User: My target is a limonene-1,2-epoxide hydrolase domain-containing protein from Tsukamurella: MRRPRHIGTIDPVNNFPLWSPQDVAERFVDALGSGDYEIAEQLLAKNVVYRRTGGRPLRGRAAIARHFRWHARTRVAMQAVLLASEQSDGAALTERVTALVYGPLCFQFRVHGTFEVDGGRIVAWRDEADVRDVAKAVARAVAGAVYAPARPTLPRAAV

My starting design is an 87-residue minibinder: MSRKVRRYSEEEAELLRAYRPRHSPSGRLYNRMRRVIVDAGLGEPAPSYRAALLALARRFASLSPEEEEAEVERAEEEYARRRARRR

Predicted structure:
């Protein structure tokens, strides 16, 4: 028997969509950090809204997916390491370190992501970074470009 | 109950790091298997997504490269068969 079309779908083989909001958010961050943008896209609701510090909101799964594919084609490498997560009801809070790498420049800063999850899919995604962390990232990127021992490296998880 | 903080342990981080995409043949095979066994739900249930990832990584650590490839191909064929029946 087919499920109604208005129910959000991941194309599961078994009972895939029973993951908690925290599990969904962790899976999404891990997919971003490993460049698995197809997986990341599948975890988004069709009408998801992504809000980020210093940028316009991206509305809809298609707009976000186009953004991911654009990043995949640029010379700017994006990496992420999930540090922690916490769940509160239908929302998940995450903490990760993101690195943007372009040539000798490495901008590494902490990001706090908040995800609202409904029916196993992300319906709202907000990324926030502390201004002090961003300022440190700029300073370290400049120092690392001219002095290799100062160049940031991604932390290993749980270290 | 709905407030859980999770962090990677050093052991877990090292194990999962060995299977990062784009770094090794085994890592690419691991990610193909993850998409089918974990993300699409072909495998056994796990208590969390993280637990499923770690279980798969531990399984891959015990396999030869040939065994990894054979298991991935088998899993992908089964997934394709299930998708075809749904269409």
């Amino acid at each position: 028997m087919r499920r109604p079309r208005h129910i959000g779908t991941i194309d599961p083989v078994n009972n895939f969509p029973l993951w908690s909001p925290q599990d969904v958010a962790e899976r999404f961050v891990d997919a971003l950090g490993s460049g698995d943008y197809e997986i990341a896209e599948q975890l988004l609701a069709k009408n998801v809204v992504y809000r980020r510090t210093g940028g316009r909101p991206l509305r809809g799964r298609a707009a976000i997916a186009r953004h991911f594919r654009w990043h995949a084609r640029t010379r700017v490498a994006m990496q992420a390491v999930l540090l922690a997560s916490e769940q509160s009801d239908g929302a998940a809070l995450t903490e990760r370190v993101t690195a943007l790498v372009y040539g000798p420049l490495c901008f590494q800063f902490r990001v706090h992501g908040t995800f609202e999850v409904d029916g196993g899919r992300i319906v709202a995604w907000r990324d926030e970074a502390d201004v002090r962390d961003v300022a440190k990232a700029v300073a370290r990127a400049v120092a690392g470009a001219v002095y290799a021992p100062a160049r940031p490296t991604l932390p290993r998880a749980a270290v | 109950m709905s407030r859980k903080v999770r962090r990677y342990s050093e052991e877990e981080a090292e194990l999962l790091r060995a299977y990062r995409p784009r770094h090794s043949p085994s890592g690419r095979l691991y990610n193909r298997m993850r998409r089918v066994i974990v993300d699409a739900g072909l495998g056994e249930p796990a208590p969390s997504y993280r637990a499923a990832l770690l279980a798969l990584a531990r399984r891959f650590a015990s396999l030869s490269p040939e065994e990894e490839e054979a298991e991935v191909e088998r899993a992908e064929e089964e997934y394709a068969r299930r998708r075809a029946r749904r269409r």

How does it sit?

Model: The structures and binding effects here are predictions, so experiments might show otherwise. The binder's first strand runs along a target strand, with R6 pairing backbones with target S85 and forming salt bridges to target D23 and E26. Binder D39, Y49 and R50 meet the target helix carrying D23, R27 and D30, while the binder's fourth helix rests on target V13. Each trial mutates the baseline, the best design so far.

User: Binder Y8, on the first strand, rests against target L82. Is Y8I likely to gain or lose affinity?

Model: Likely to lose it. The binder has no reliable placement, perhaps because isoleucine cannot replace the ring's reach and broad surface.

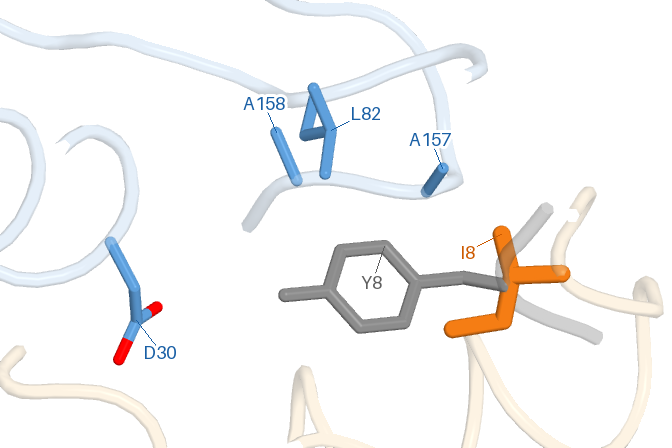
Y8I near target L82, with the old side chain gray, the new one orange and target residues blue. These views use one predicted model apiece and draw its polar contacts as dashes; the description keeps to bonds found in a majority of the models.

User: Loop residue L42 grazes target V13 and N14. Would L42K make the binder stickier?

Model: No, likely less sticky. The pose becomes uncertain, and a charge may be unwelcome beside the target's nonpolar V13.

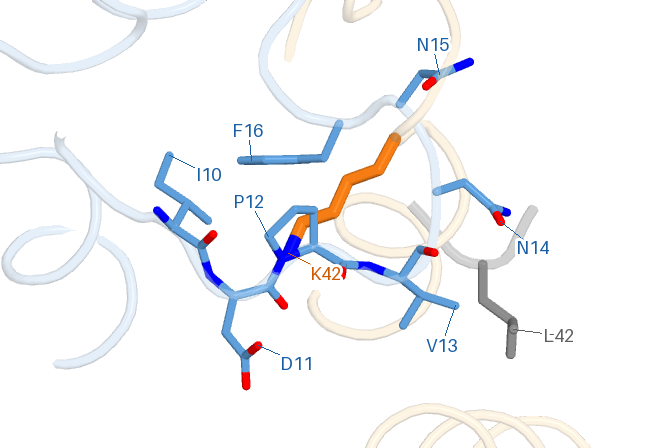
L42K beside target V13 and N14.

User: Binder A46, in a loop, has no lasting target contact. Does A46P raise, lower or preserve binding?

Model: It lowers predicted binding, leaving no dependable pose. Contacts don't explain this, though proline may restrict the loop's shape.

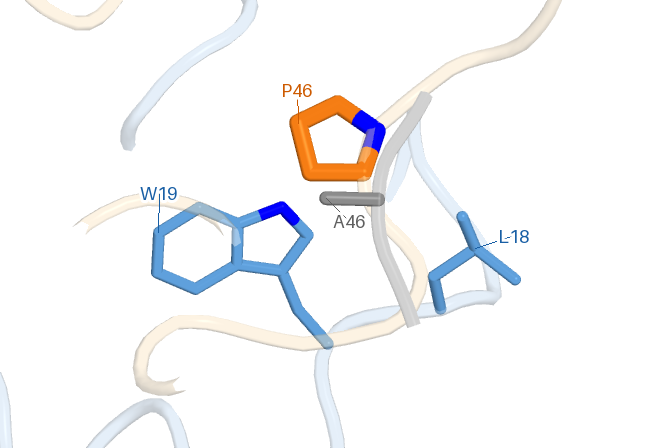
A46P with target L18 and W19.

User: D39, on the binder's second helix, lies against target R27 in a salt bridge. How does D39W compare with the baseline?

Model: It probably matches it, and is not kept. The binder docks differently, with tryptophan against target P12, which may offset the lost bridge.

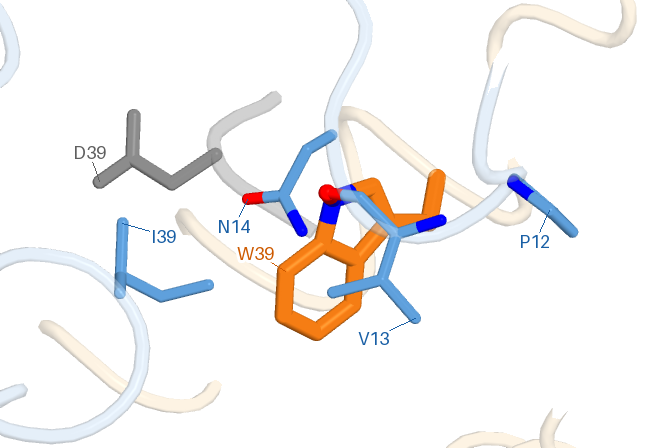
D39W with target P12, V13 and N14.

User: Would D39K, reversing the charge that pairs with target R27, gain or lose affinity?

Model: Likely neither, so D39 stays. Lysine finds no steady partner, and the pose again differs. Both replacements suggest the binder can compensate for this bridge by repositioning.

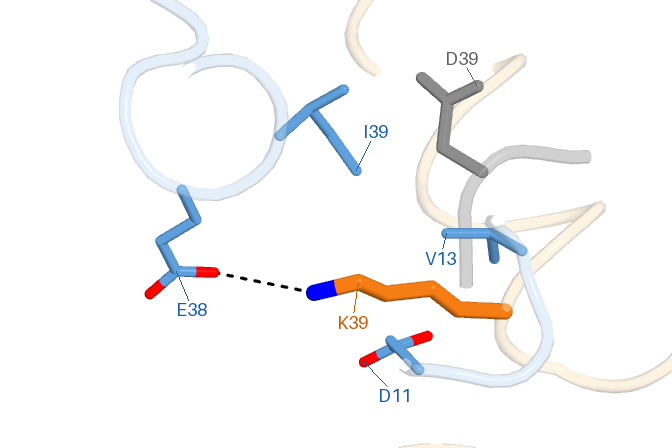
D39K with target D11, V13 and E38.

User: Y49, on the binder's third helix, lies across target D23 and R27, with a backbone hydrogen bond to D23. Is Y49R stickier?

Model: No, likely less sticky. No convincing pose emerges, possibly because arginine gives up ring packing and brings positive charge near target R27.

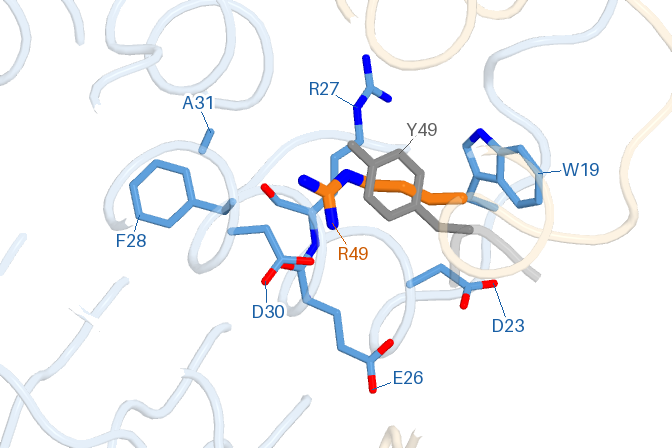
Y49R with target D23, R27 and D30.

User: R82, on the binder's fourth helix, leans on target V13. What does R82F do to binding?

Model: It is predicted to preserve it, and R82 stays. Phenylalanine makes no lasting contact. The pose shifts, adding contacts with target W19, N15 and D30 but losing strand contacts with target S85 and L82, perhaps an even trade.

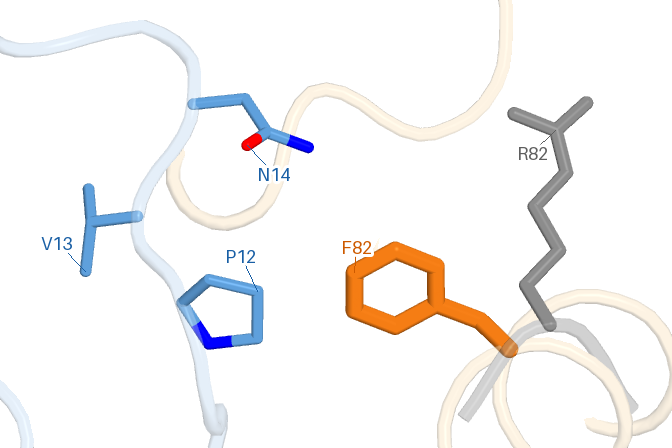
R82F near target P12, V13 and N14.

User: How does L42F, in the binder loop brushing target V13 and N14, compare with the baseline?

Model: It probably performs alike, and is not adopted. The ring has no steady target partner, though binder Y49 gains a hydrogen bond to target D30. This position seems to tolerate nonpolar bulk better than lysine's charge.

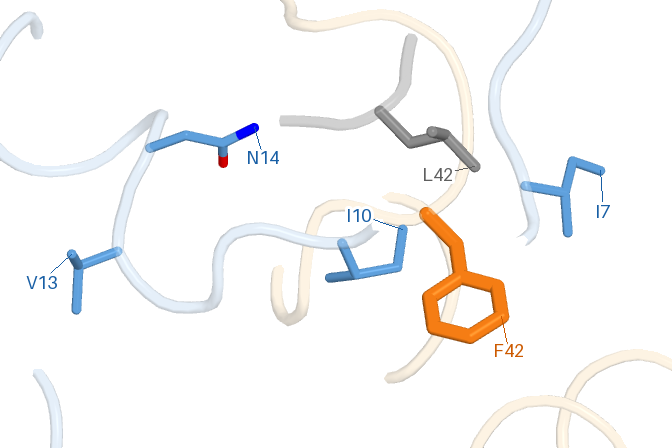
L42F with target I10, V13 and N14.

User: R50, on the binder's third helix, forms a salt bridge with target D30. Does R50D gain or lose affinity?

Model: It likely loses affinity. Placement becomes unreliable, plausibly because two acids now repel where opposite charges attracted.

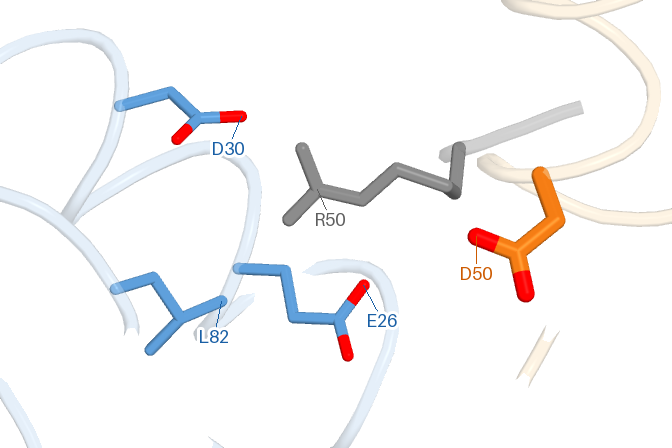
R50D with target E26 and D30.

User: Does Y49E, replacing the ring against target D23 and R27, make the binder stickier?

Model: No, likely less sticky, with no clear pose. Since both charges fare worse here, losing the aromatic surface is the simplest inference.

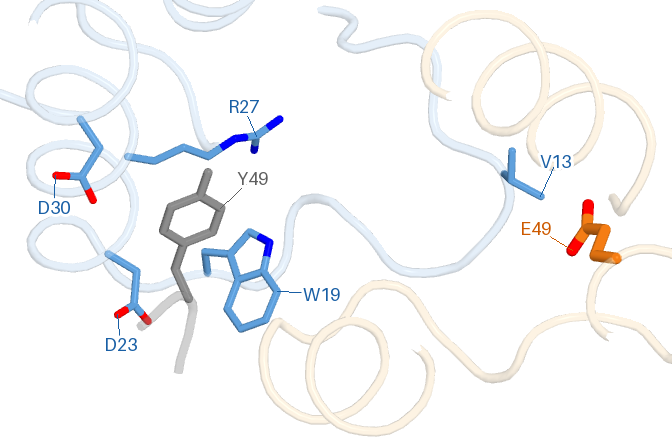
Y49E with target W19, D23 and R27.

User: Binder S9, in a loop, skims target A157 and A158. Does S9W raise, lower or preserve binding?

Model: It lowers modelled binding, and the docking is uncertain. Tryptophan may be too bulky for this spot just past the strand.

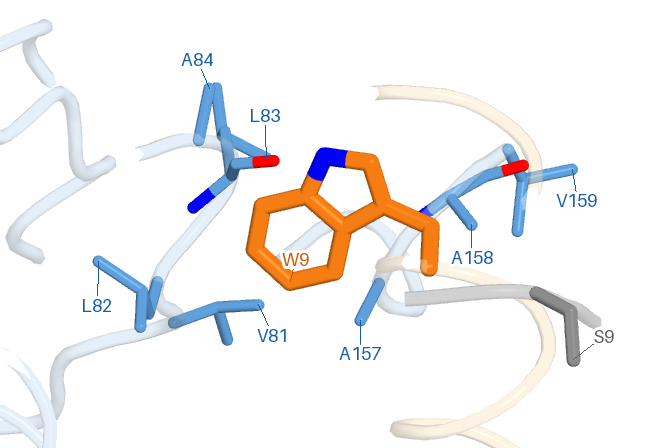
S9W near target A157 and A158.

User: R34, on the binder's second helix, forms a salt bridge with target D36. How does R34K compare?

Model: It probably outperforms the baseline by a wide margin, and replaces it. Lysine bridges to target D30 instead, despite the like charge of target R27 nearby. The pose shifts: binder V38 meets target W19, binder Y49 hydrogen-bonds to target D30, and binder Y79 meets target I10, while binder R35 leaves target I39. The shorter side chain may let the helices settle more favorably.

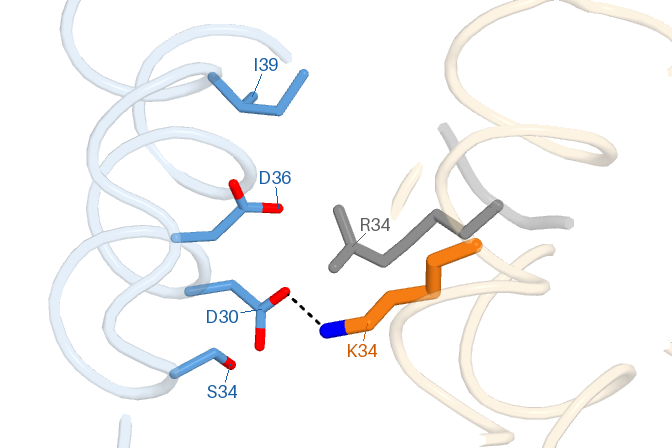
R34K with target D30, S34 and D36.

User: V38, on that same helix, now rests on target W19. Would V38D gain or lose affinity?

Model: It likely loses a great deal. No trustworthy pose remains, presumably because aspartate is costly to strip of water and suits the aromatic surface poorly.

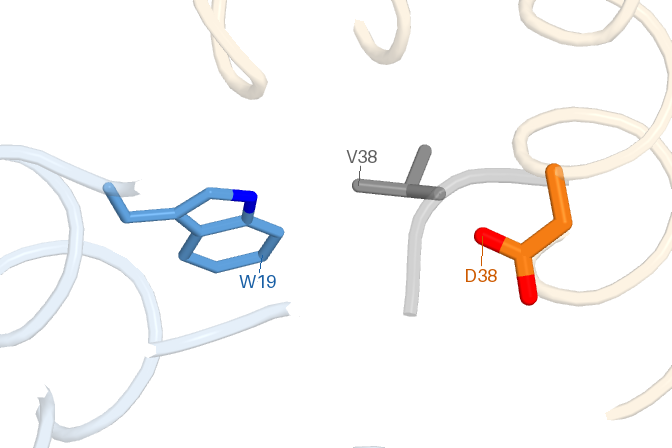
V38D beside target W19.

User: Binder R20, in a loop, hydrogen-bonds to the backbone of target A80. Is R20L stickier?

Model: Yes, likely stickier, and it joins R34K in the baseline. Leucine lies against target Q79. A shift pairs the backbones of binder A40 and target V13, while packing on target W19 and I10 drops away. Compact nonpolar contact may suit this site better than a flexible charged group.

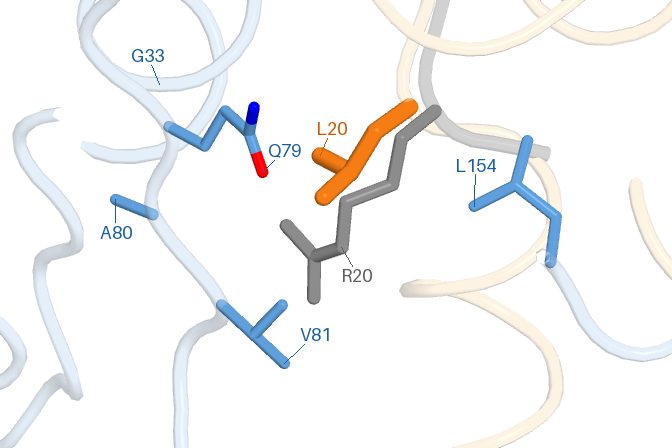
R20L with target Q79 and A80.

User: K4, on the binder's first strand, makes backbone hydrogen bonds with target Q22 and Q87. What does K4R do to binding?

Model: It is expected to lower it. Arginine contacts target A84 and bridges to target E95, but the shifted pose loses contacts with target I39 and V13. Binder R17 gains a hydrogen bond to target A157 yet nears the positive target R156. The new contacts may not repay the displacement.

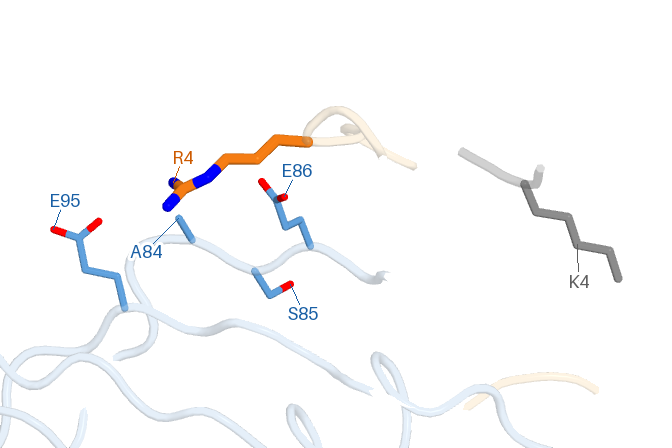
K4R with target A84 and E95.

User: Y30, on the binder's second helix, has no consistent target contact. How does Y30F compare with the baseline?

Model: It probably outperforms it, and is carried forward. Phenylalanine also lacks a target partner, and the pose shifts, losing contacts with target I39 and V13. Contacts don't explain the gain, though removing the hydroxyl might help the binder's own packing.

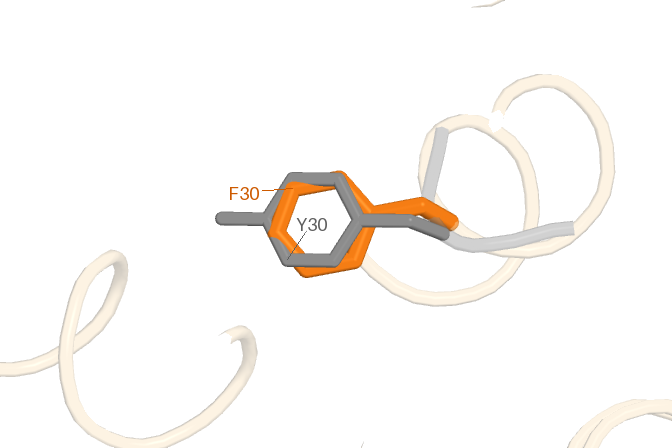
Y30F, with no target residue close enough to draw.

User: In this baseline, binder V38 sits against target W19. Does V38D gain or lose affinity here?

Model: It likely loses heavily again. The binder takes a different pose, with aspartate only grazing target P12 and V13, which supports the inference that target W19 prefers a nonpolar partner.

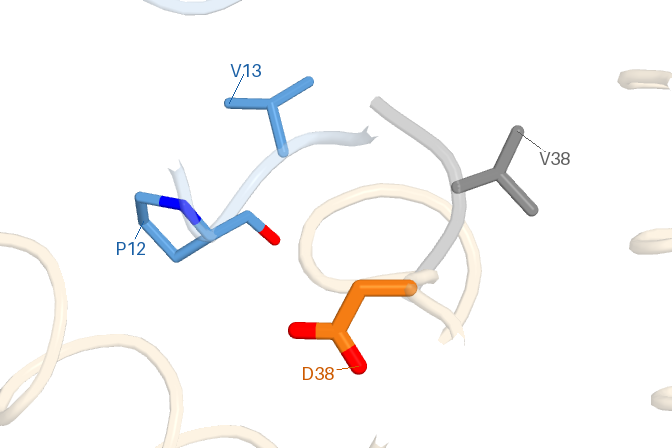
V38D with target P12 and V13.

User: Which design is best overall?

Model: The one carrying the mutations R20L, Y30F and R34K, predicted to bind far better than the start and with a confidently modelled interface: MSRKVRRYSEEEAELLRAYLPRHSPSGRLFNRMKRVIVDAGLGEPAPSYRAALLALARRFASLSPEEEEAEVERAEEEYARRRARRR

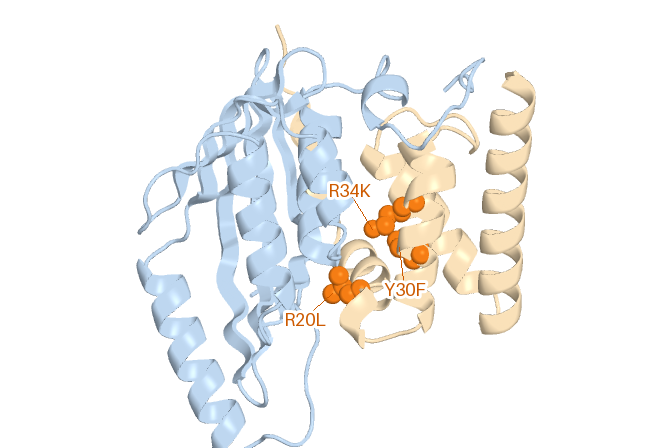
The whole final complex, with the target pale blue, the binder pale orange and the side chains changed by R20L, Y30F and R34K as orange spheres.

User: What does this target want from a binder?

Model: The predictions favor a strand in which binder K4, R6 and Y8 pair backbones with target Q87, S85 and L83, with R6 supplying positive charge to target D23 and E26. On the binder's helices, they favor aromatic Y49 across target W19, D23 and R27, nonpolar V38 against target W19, and lysine at 34 reaching target D30. They also prefer leucine at binder position 20, against target Q79 and P155, and phenylalanine at binder position 30, which seems to act indirectly.

Binder positions 39 and 82 tolerate the replacements tried, though the pose moves. The predictions argue against acids at binder positions 38 and 50, either charge at 49, lysine at 42, proline at 46, tryptophan at 9, isoleucine at 8 and arginine at 4.